The target, a NUDIX domain-containing protein: MNSRTIVSAIIEKDNKLLFGRKSPNIGPYPNTWHLLGGGMKKNETFESAVRREVKEEANIDVEIIEKVGVDEDDEPNKHGQLTHYIFHVYKVRYISGEIKPGDDITELKWIDKDKINELDLCRPSKKLFSD

The starting antibody Fv: VH: QVQLQQSDAELVKPGASVKISCKASGYDDDDPIIHWVKQKPEQGLEWIGYILLQNSETKYNEKFKGKATLTADKSSSTAYMQLNSLTSEDSAVYFCKMGPRGYWGQGTTLTVSS VL: DIVMTQSQKFMSTSLGNRVSVTCKASQNDYPVSAWFQQKPGQSPKTLIYSTSRRKSGVPDRFTGSGSGTDFTLTINNVQSEDLAEYFCQQKRMMILTFGGGTKLEIK

In silico complex, binder last:
Amino acid sequence: MNSRTIVSAIIEKDNKLLFGRKSPNIGPYPNTWHLLGGGMKKNETFESAVRREVKEEANIDVEIIEKVGVDEDDEPNKHGQLTHYIFHVYKVRYISGEIKPGDDITELKWIDKDKINELDLCRPSKKLFSD
Amino acid sequence: QVQLQQSDAELVKPGASVKISCKASGYDDDDPIIHWVKQKPEQGLEWIGYILLQNSETKYNEKFKGKATLTADKSSSTAYMQLNSLTSEDSAVYFCKMGPRGYWGQGTTLTVSS
Amino acid sequence: DIVMTQSQKFMSTSLGNRVSVTCKASQNDYPVSAWFQQKPGQSPKTLIYSTSRRKSGVPDRFTGSGSGTDFTLTINNVQSEDLAEYFCQQKRMMILTFGGGTKLEIK
Repeated sequence: MNSRTIVSAIIEKDNKLLFGRKSPNIGPYPNTWHLLGGGMKKNETFESAVRREVKEEANIDVEIIEKVGVDEDDEPNKHGQLTHYIFHVYKVRYISGEIKPGDDITELKWIDKDKINELDLCRPSKKLFSD
Repeated sequence: QVQLQQSDAELVKPGASVKISCKASGYDDDDPIIHWVKQKPEQGLEWIGYILLQNSETKYNEKFKGKATLTADKSSSTAYMQLNSLTSEDSAVYFCKMGPRGYWGQGTTLTVSS
Repeated sequence: DIVMTQSQKFMSTSLGNRVSVTCKASQNDYPVSAWFQQKPGQSPKTLIYSTSRRKSGVPDRFTGSGSGTDFTLTINNVQSEDLAEYFCQQKRMMILTFGGGTKLEIK
């Protein structure tokens, strides 16, 4: 089974969190909202990957607040193939920039922290907001 | 094909410390996570914490903070758990465990005799 | 904290029967569940992970199901080698919580 290490960013601005959404039929969780993030580059730190992925996908600058934790699951990739994912999850603070969907993100949305339970989150993101 | 080989059983005195090892092999993960689990006779399984082999990042069950210290040597693919200030309550079989698919070490029996 | 409850500590069945071992989580926190088999003097062996995914090499007579707080391990066509204790596990951000176990006896 293929293995993939990714970073995920819980992006805070005031009392809101940022989520993204991809075109329908891209990836294993169509039409759901997810945290921003992605794969590691060679010799890249997790923190650098977080900043880079957030810049690529949302066109904003962020600063690291803390590492929330690590998780791992077997999840289908965009082709439906079961892949072993390792998630490094960071809480980050918005610094600057106007959000602009990039990479394969088609929509970005700031969601009030108390309304996250109403959002249709993909499975990997959903489990992060139950504490 | 993943194998977790643990160090041999230990017999120790109260107040001592012990260091149990868990050598991982046959994995293809870039970022393997090793959990440690305690099992006393006729009792359930208790999660102690995890360590990432690549960068030695740890997370502990609050109950075991101060009791257990997790370390790793990525060059040998080996995780270690040190248990301090041993009492009879620490006598148990300790397992290491890897991955969501759940590969288990063979267990290391620790006996703390007064 | 999440508590995993296996209300039946002991179960008896006969060869060829179907048996279901149940596990209830105290909260619906979207955890990934797993099932382990442990025989006396041995380490646990994973049967099911991610609620319903069978580990490679596990017979297809073992199936896992469940959602929310209720999870089930079903053993079809019970064989003599299935004499063991069965544990459920919930996982939340790599925090593991185990059920108390169910000992299966085969008559």

The site centred on a target strand running from K67 through hydrophobic V68 and V70 into the acidic stretch D71 to E75. Nearby lay H84, I86 and H88, and a basic patch of R123, K126 and K127. Binder residues are always marked heavy or light, and unmarked residues are the target's. Numbering is sequential along each chain and follows no antibody scheme. Nothing here was measured; every structure and outcome is a prediction.

Round 1 combined light Y30L, light S50A and light R92M. Light Y30 had rested on K126, light R92 had hydrogen-bonded to the S130 backbone, and light S50 had no regular partner. The variant was predicted to associate less readily than the template, meaning the best design so far. Light L30 and light A50 held no contact, light M92 only grazed K127 and S130, and light Y49 lost its hydrogen bond to D74. Giving up ring packing and polar contacts together probably explained the loss.

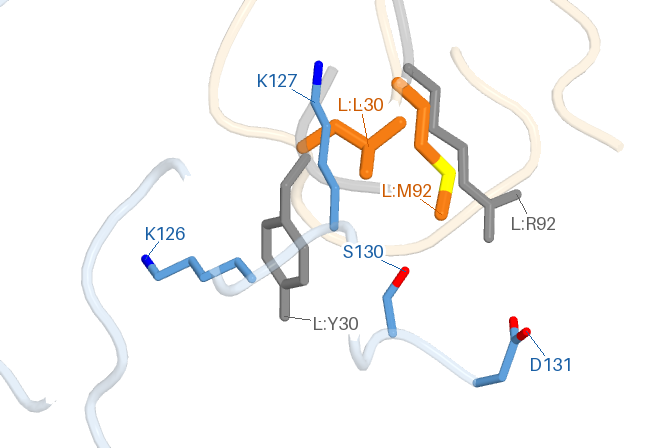
Light R92M and light Y30L near K126, K127 and S130, with old side chains gray, new ones orange and target residues blue. The close-ups each come from a single predicted structure, whose polar contacts are dashed; the text counts only contacts that most of the models share.

Round 2 paired heavy E57W with heavy R101I, replacing residues that formed salt bridges with K67 and D74, respectively. The modelled complex was far looser than the template's. No reliable pose emerged, so the removal of charge pairing was only a plausible cause.

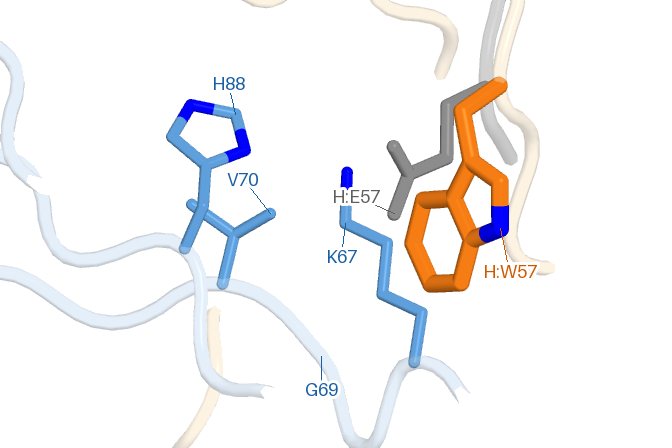
Heavy E57W beside K67, G69, V70 and H88.

Round 3 tried heavy D30Q and light V32I. Heavy D30 had brushed S3 and T5, and light V32 had brushed D73 and R123. Predicted binding was about level with the template, which was retained. Heavy Q30 found no partner, while light I32 leaned on K127. These marginal contacts apparently mattered little.

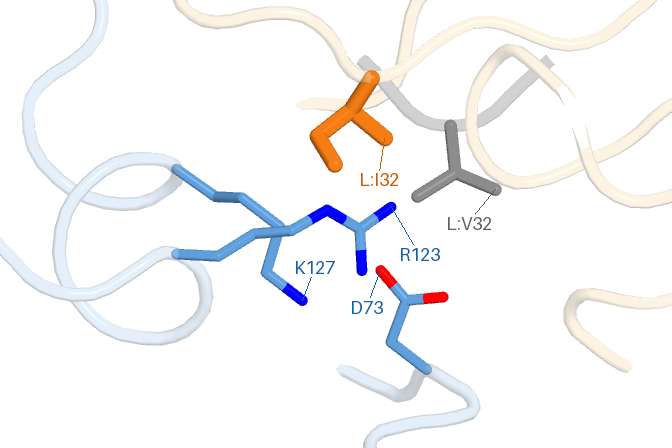
Light V32I among D73, R123 and K127.

Round 4 joined heavy N55T to heavy E57W in CDR-H2. Heavy N55 had scarcely reached F46, while heavy E57 had paired with K67. The variant was expected to associate about as readily as the template and was not kept. Heavy T55 made no contact, but heavy W57 lay along K67 to V70, perhaps replacing the salt bridge with broad packing. That tolerance cast suspicion on heavy R101I in round 2.

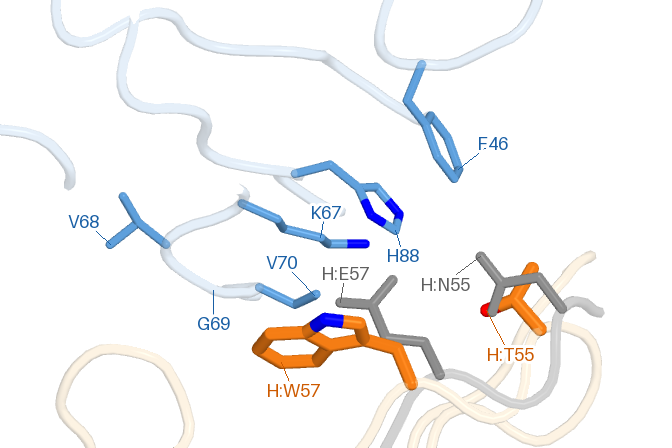
Heavy E57W and heavy N55T with F46, K67 to V70 and H88.

Round 5 introduced light R53H and light M94R. Light R53 had lain against L82, and light M94 against D71 and E72. The computed complex was much looser than with the template. Arginine might have seemed a natural partner for those acids, but without a trustworthy pose the contacts offered no explanation.

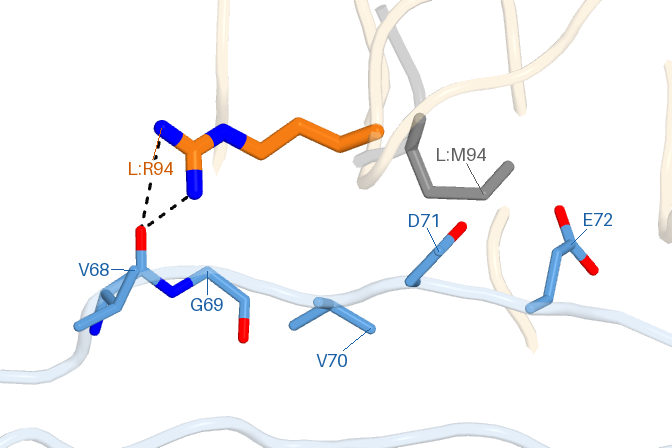
Light M94R beside the strand from V68 to E72.

Round 6 brought together heavy D31M, heavy P100L and light Y49R. Heavy D31 had touched I86 and hydrogen-bonded to H88, heavy P100 had sat against E72 and H84, and light Y49, in the framework, had hydrogen-bonded to D74. Predicted binding showed a large loss relative to the template. The binder could not be placed with confidence. Lost hydrogen bonds or a CDR-H3 freed from proline's restraint may have contributed.

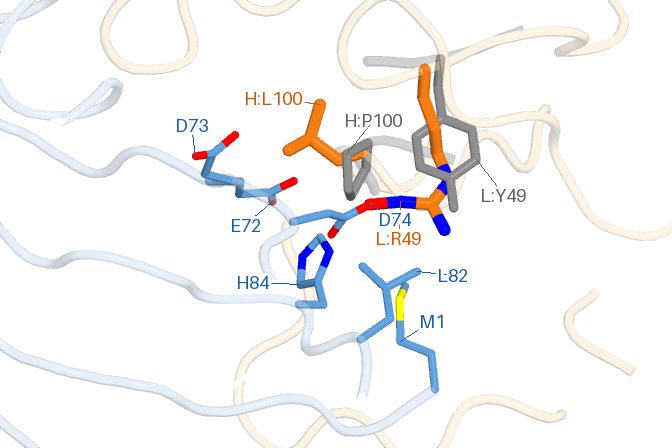
Heavy P100L and light Y49R near E72, D73, D74 and H84.

Round 7 tested heavy N55D, light Y49R and light K91Q. Heavy N55 had skimmed F46 and light Y49 had engaged D74. Light K91, though near the like-charged K127, had formed a salt bridge with D71 and a hydrogen bond to the E72 backbone. The variant was predicted to associate far less readily than the template, and its pose was uncertain. Removing a positive charge from the acidic strand was one suspect, and light Y49R, shared with round 6, was another.

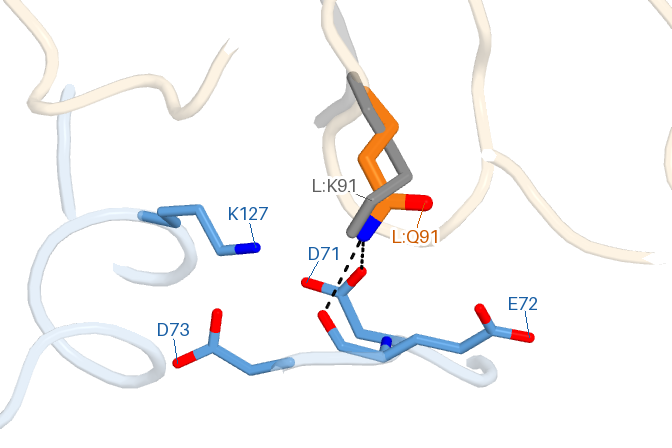
Light K91Q with D71, E72, D73 and K127.

Round 8 changed neighbours in CDR-H1, heavy P32Y and heavy I33L. The proline had made no lasting contact, and the isoleucine had touched E72. The modelled complex was tighter, and this variant became the template. In a shifted pose, heavy Y32 met H84, while heavy L33 lay along V70 to E72 and hydrogen-bonded to E72 through its backbone. Heavy D31 traded I86 and H88 for a backbone hydrogen bond to H84, and heavy Y50 bonded to the V70 backbone. The pair probably let the loop fit the strand more closely, though neither mutation was tested alone.

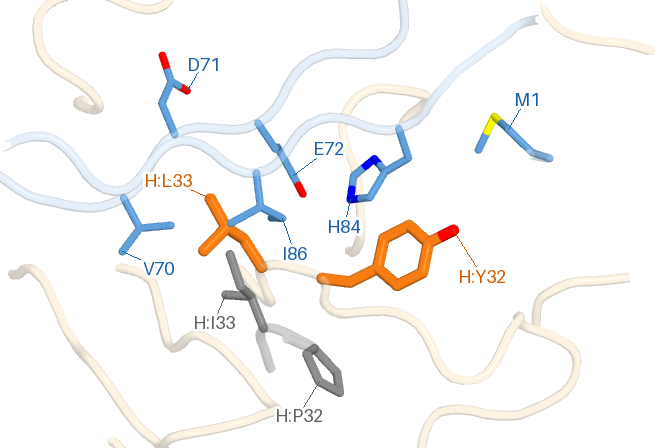
Heavy I33L and heavy P32Y against V70, D71, E72 and H84.

Round 9 applied heavy Y50R, heavy R101K and light D29T. Heavy Y50 had packed against V70 and bonded to its backbone, heavy R101 had paired with D74, and light D29 had hydrogen-bonded to S130. Computed binding fell far below the template's. Heavy R50 kept the hydrogen bond without the packing, heavy K101 touched M1, D74 and L82 without a salt bridge, and light T29 hardly reached S130. Heavy L33 also lost V70 and its bond to E72, suggesting a poorer fit along the strand.

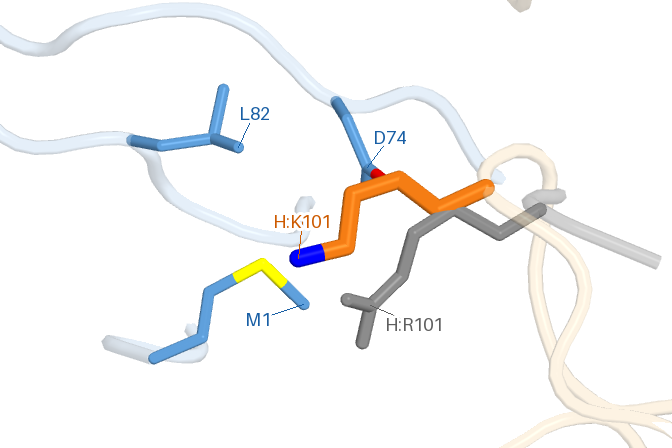
Heavy R101K near M1, D74 and L82.

Round 10 combined heavy R101K, light V32D and light M94G. Heavy R101 had paired with D74, light V32 had no stable contact, and light M94 had covered V68 to D71 and V89. The variant was predicted to associate more readily and became the template. The pose moved, with heavy K101 keeping the D74 salt bridge, light D32 forming one with R123 despite nearby D73, and the light G94 backbone bonding to D71. Light Y30 also settled against L121 and R123. Glycine may have let CDR-L3 approach the strand while aspartate matched the basic patch, but their shares could not be separated.

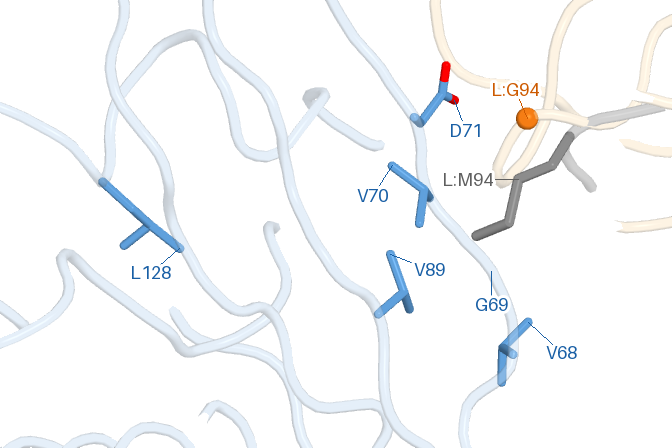
Light M94G beside V68 to D71, V89 and L128.

Round 11 made heavy Y32D and heavy P100A. Both old rings had rested on H84, and the proline also on E72 to D74. The predicted complex was much looser than the template's. The binder shifted, heavy D32 touched I86, and heavy A100 kept only glancing contacts. Hydrogen bonds from heavy D31, heavy L33 and heavy Y50 disappeared. The smaller side chains probably left the surface around H84 poorly filled.

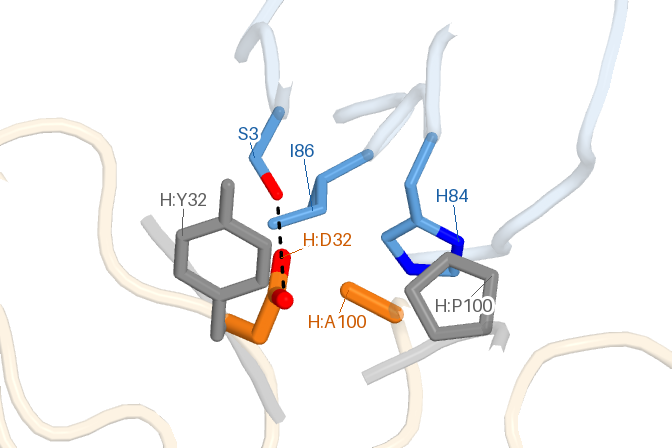
Heavy P100A and heavy Y32D near S3, H84 and I86, with the old binder laid onto the new pose.

Round 12 tried heavy D28E and heavy K101L. Heavy D28 had grazed M1, and heavy K101 had held the salt bridge to D74. The prediction for binding was a loss relative to the template. Heavy E28 made no contact. Heavy L101 still touched D74 and bonded to it through the backbone, but could not pair with its charge, and heavy Y50 lost V70. As in round 2, a positive side chain seemed preferable opposite D74.

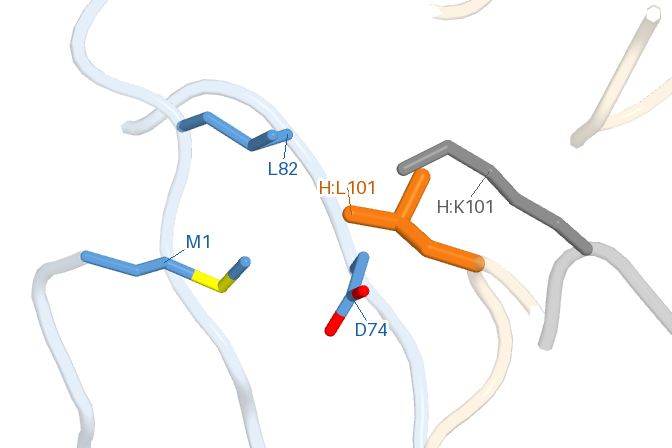
Heavy K101L with M1, D74 and L82.

Round 13 introduced heavy D31G, heavy L33P and light Y30T. Heavy D31 had bonded to S3 and H84, heavy L33 had lined V70 to E72, and light Y30 had covered L121 to R123. The variant was expected to associate less readily than the template. In the altered pose, the heavy G31 backbone bonded to H88, heavy P33 kept only V70, and light T30 fell out of contact. Proline lacks an amide hydrogen, which may explain the vanished backbone bond to E72, and threonine was probably too small to replace the ring.

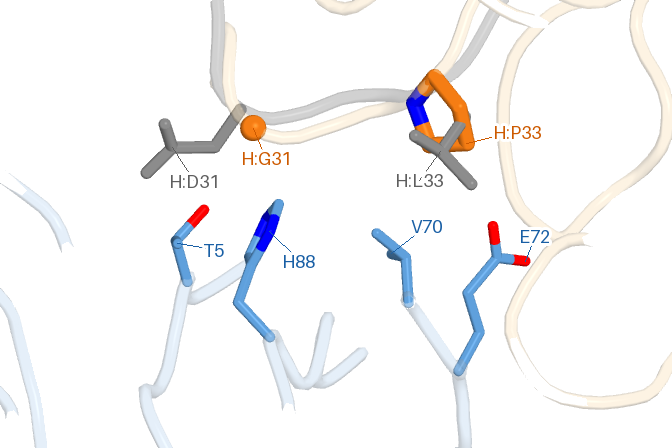
Heavy D31G and heavy L33P near T5, V70, E72 and H88, with the old binder overlaid on the new pose.

Round 14 paired heavy N55L with heavy G99D. The old residues had lightly touched H88 and E72, respectively. The modelled complex was far looser than with the template. Heavy L55 reached F46, but heavy D99 put its negative charge beside E72, and in the shifted pose heavy D31 and heavy Y32 lost their holds on H84. Repulsion from the acidic strand was a likely contributor.

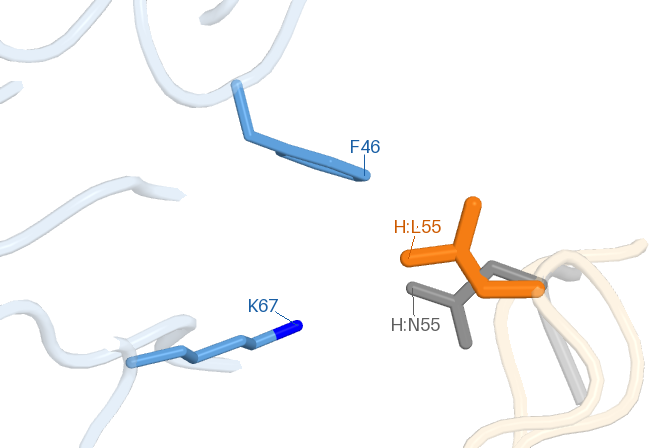
Heavy N55L near F46 and K67, with the old binder superimposed on the new pose.

Round 15 tested heavy L33Y, light N28L and light G94L. Heavy L33 and light G94 had bonded through their backbones to E72 and D71, respectively, and light N28 had bonded to the N117 backbone. Predicted binding showed a large loss against the template. Heavy Y33 still hydrogen-bonded to E72 and light L94 lay on V70 to E72, but neither kept its backbone bond, and light L28 merely brushed S130. The pose shifted, perhaps because added bulk held the loops away from the strand.

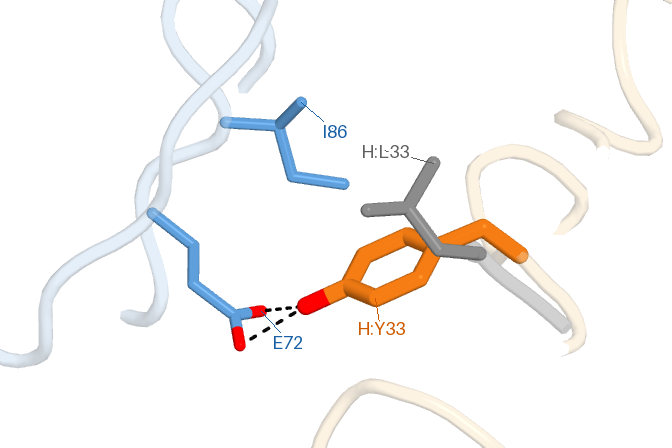
Heavy L33Y beside E72 and I86, with the old binder laid onto the new pose.

The best design was the round 10 template, predicted to bind far better than the start. It carried heavy P32Y, heavy I33L, heavy R101K, light V32D and light M94G, and its interface was modelled with confidence.

Its sequence: VH: QVQLQQSDAELVKPGASVKISCKASGYDDDDYLIHWVKQKPEQGLEWIGYILLQNSETKYNEKFKGKATLTADKSSSTAYMQLNSLTSEDSAVYFCKMGPKGYWGQGTTLTVSS VL: DIVMTQSQKFMSTSLGNRVSVTCKASQNDYPDSAWFQQKPGQSPKTLIYSTSRRKSGVPDRFTGSGSGTDFTLTINNVQSEDLAEYFCQQKRMGILTFGGGTKLEIK

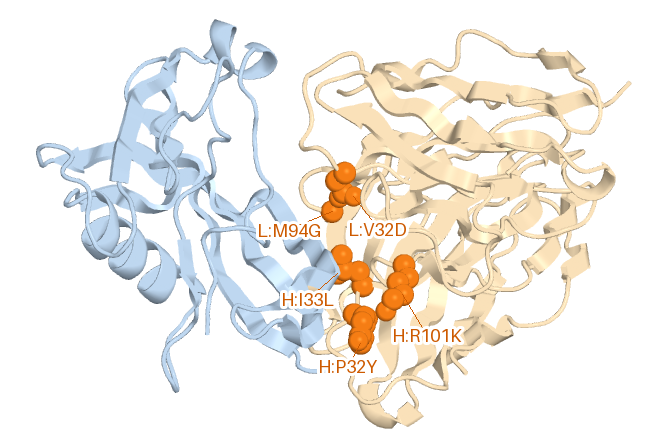
The whole final complex, with the target pale blue, the binder pale orange and side chains that differ from the start as orange spheres.

The predictions favored a binder lying close along the strand from K67 to E75, with backbone hydrogen bonds from heavy L33, light M93 and light G94. That fit went with leucine at heavy 33 and glycine at light 94. They favored positive side chains facing the acidic stretch: light K91 at D71 and D73, lysine or arginine at heavy 101 for D74, and light R53 at E75. Acidic side chains suited the flanks, with light D32 at R123 and heavy E57 at K67, although tryptophan appeared tolerable at heavy 57. Rings supplied packing, with heavy Y32 and heavy P100 on H84, heavy Y50 on V70, and light Y30 on L121 to R123.

Because mutations always came in groups, each single-position preference remained an inference. On that footing, the predictions favored avoiding an acid at heavy 99, an aliphatic side chain at heavy 101, arginine at light 49, proline or tyrosine at heavy 33, leucine or arginine at light 94, and the removal of those packing rings.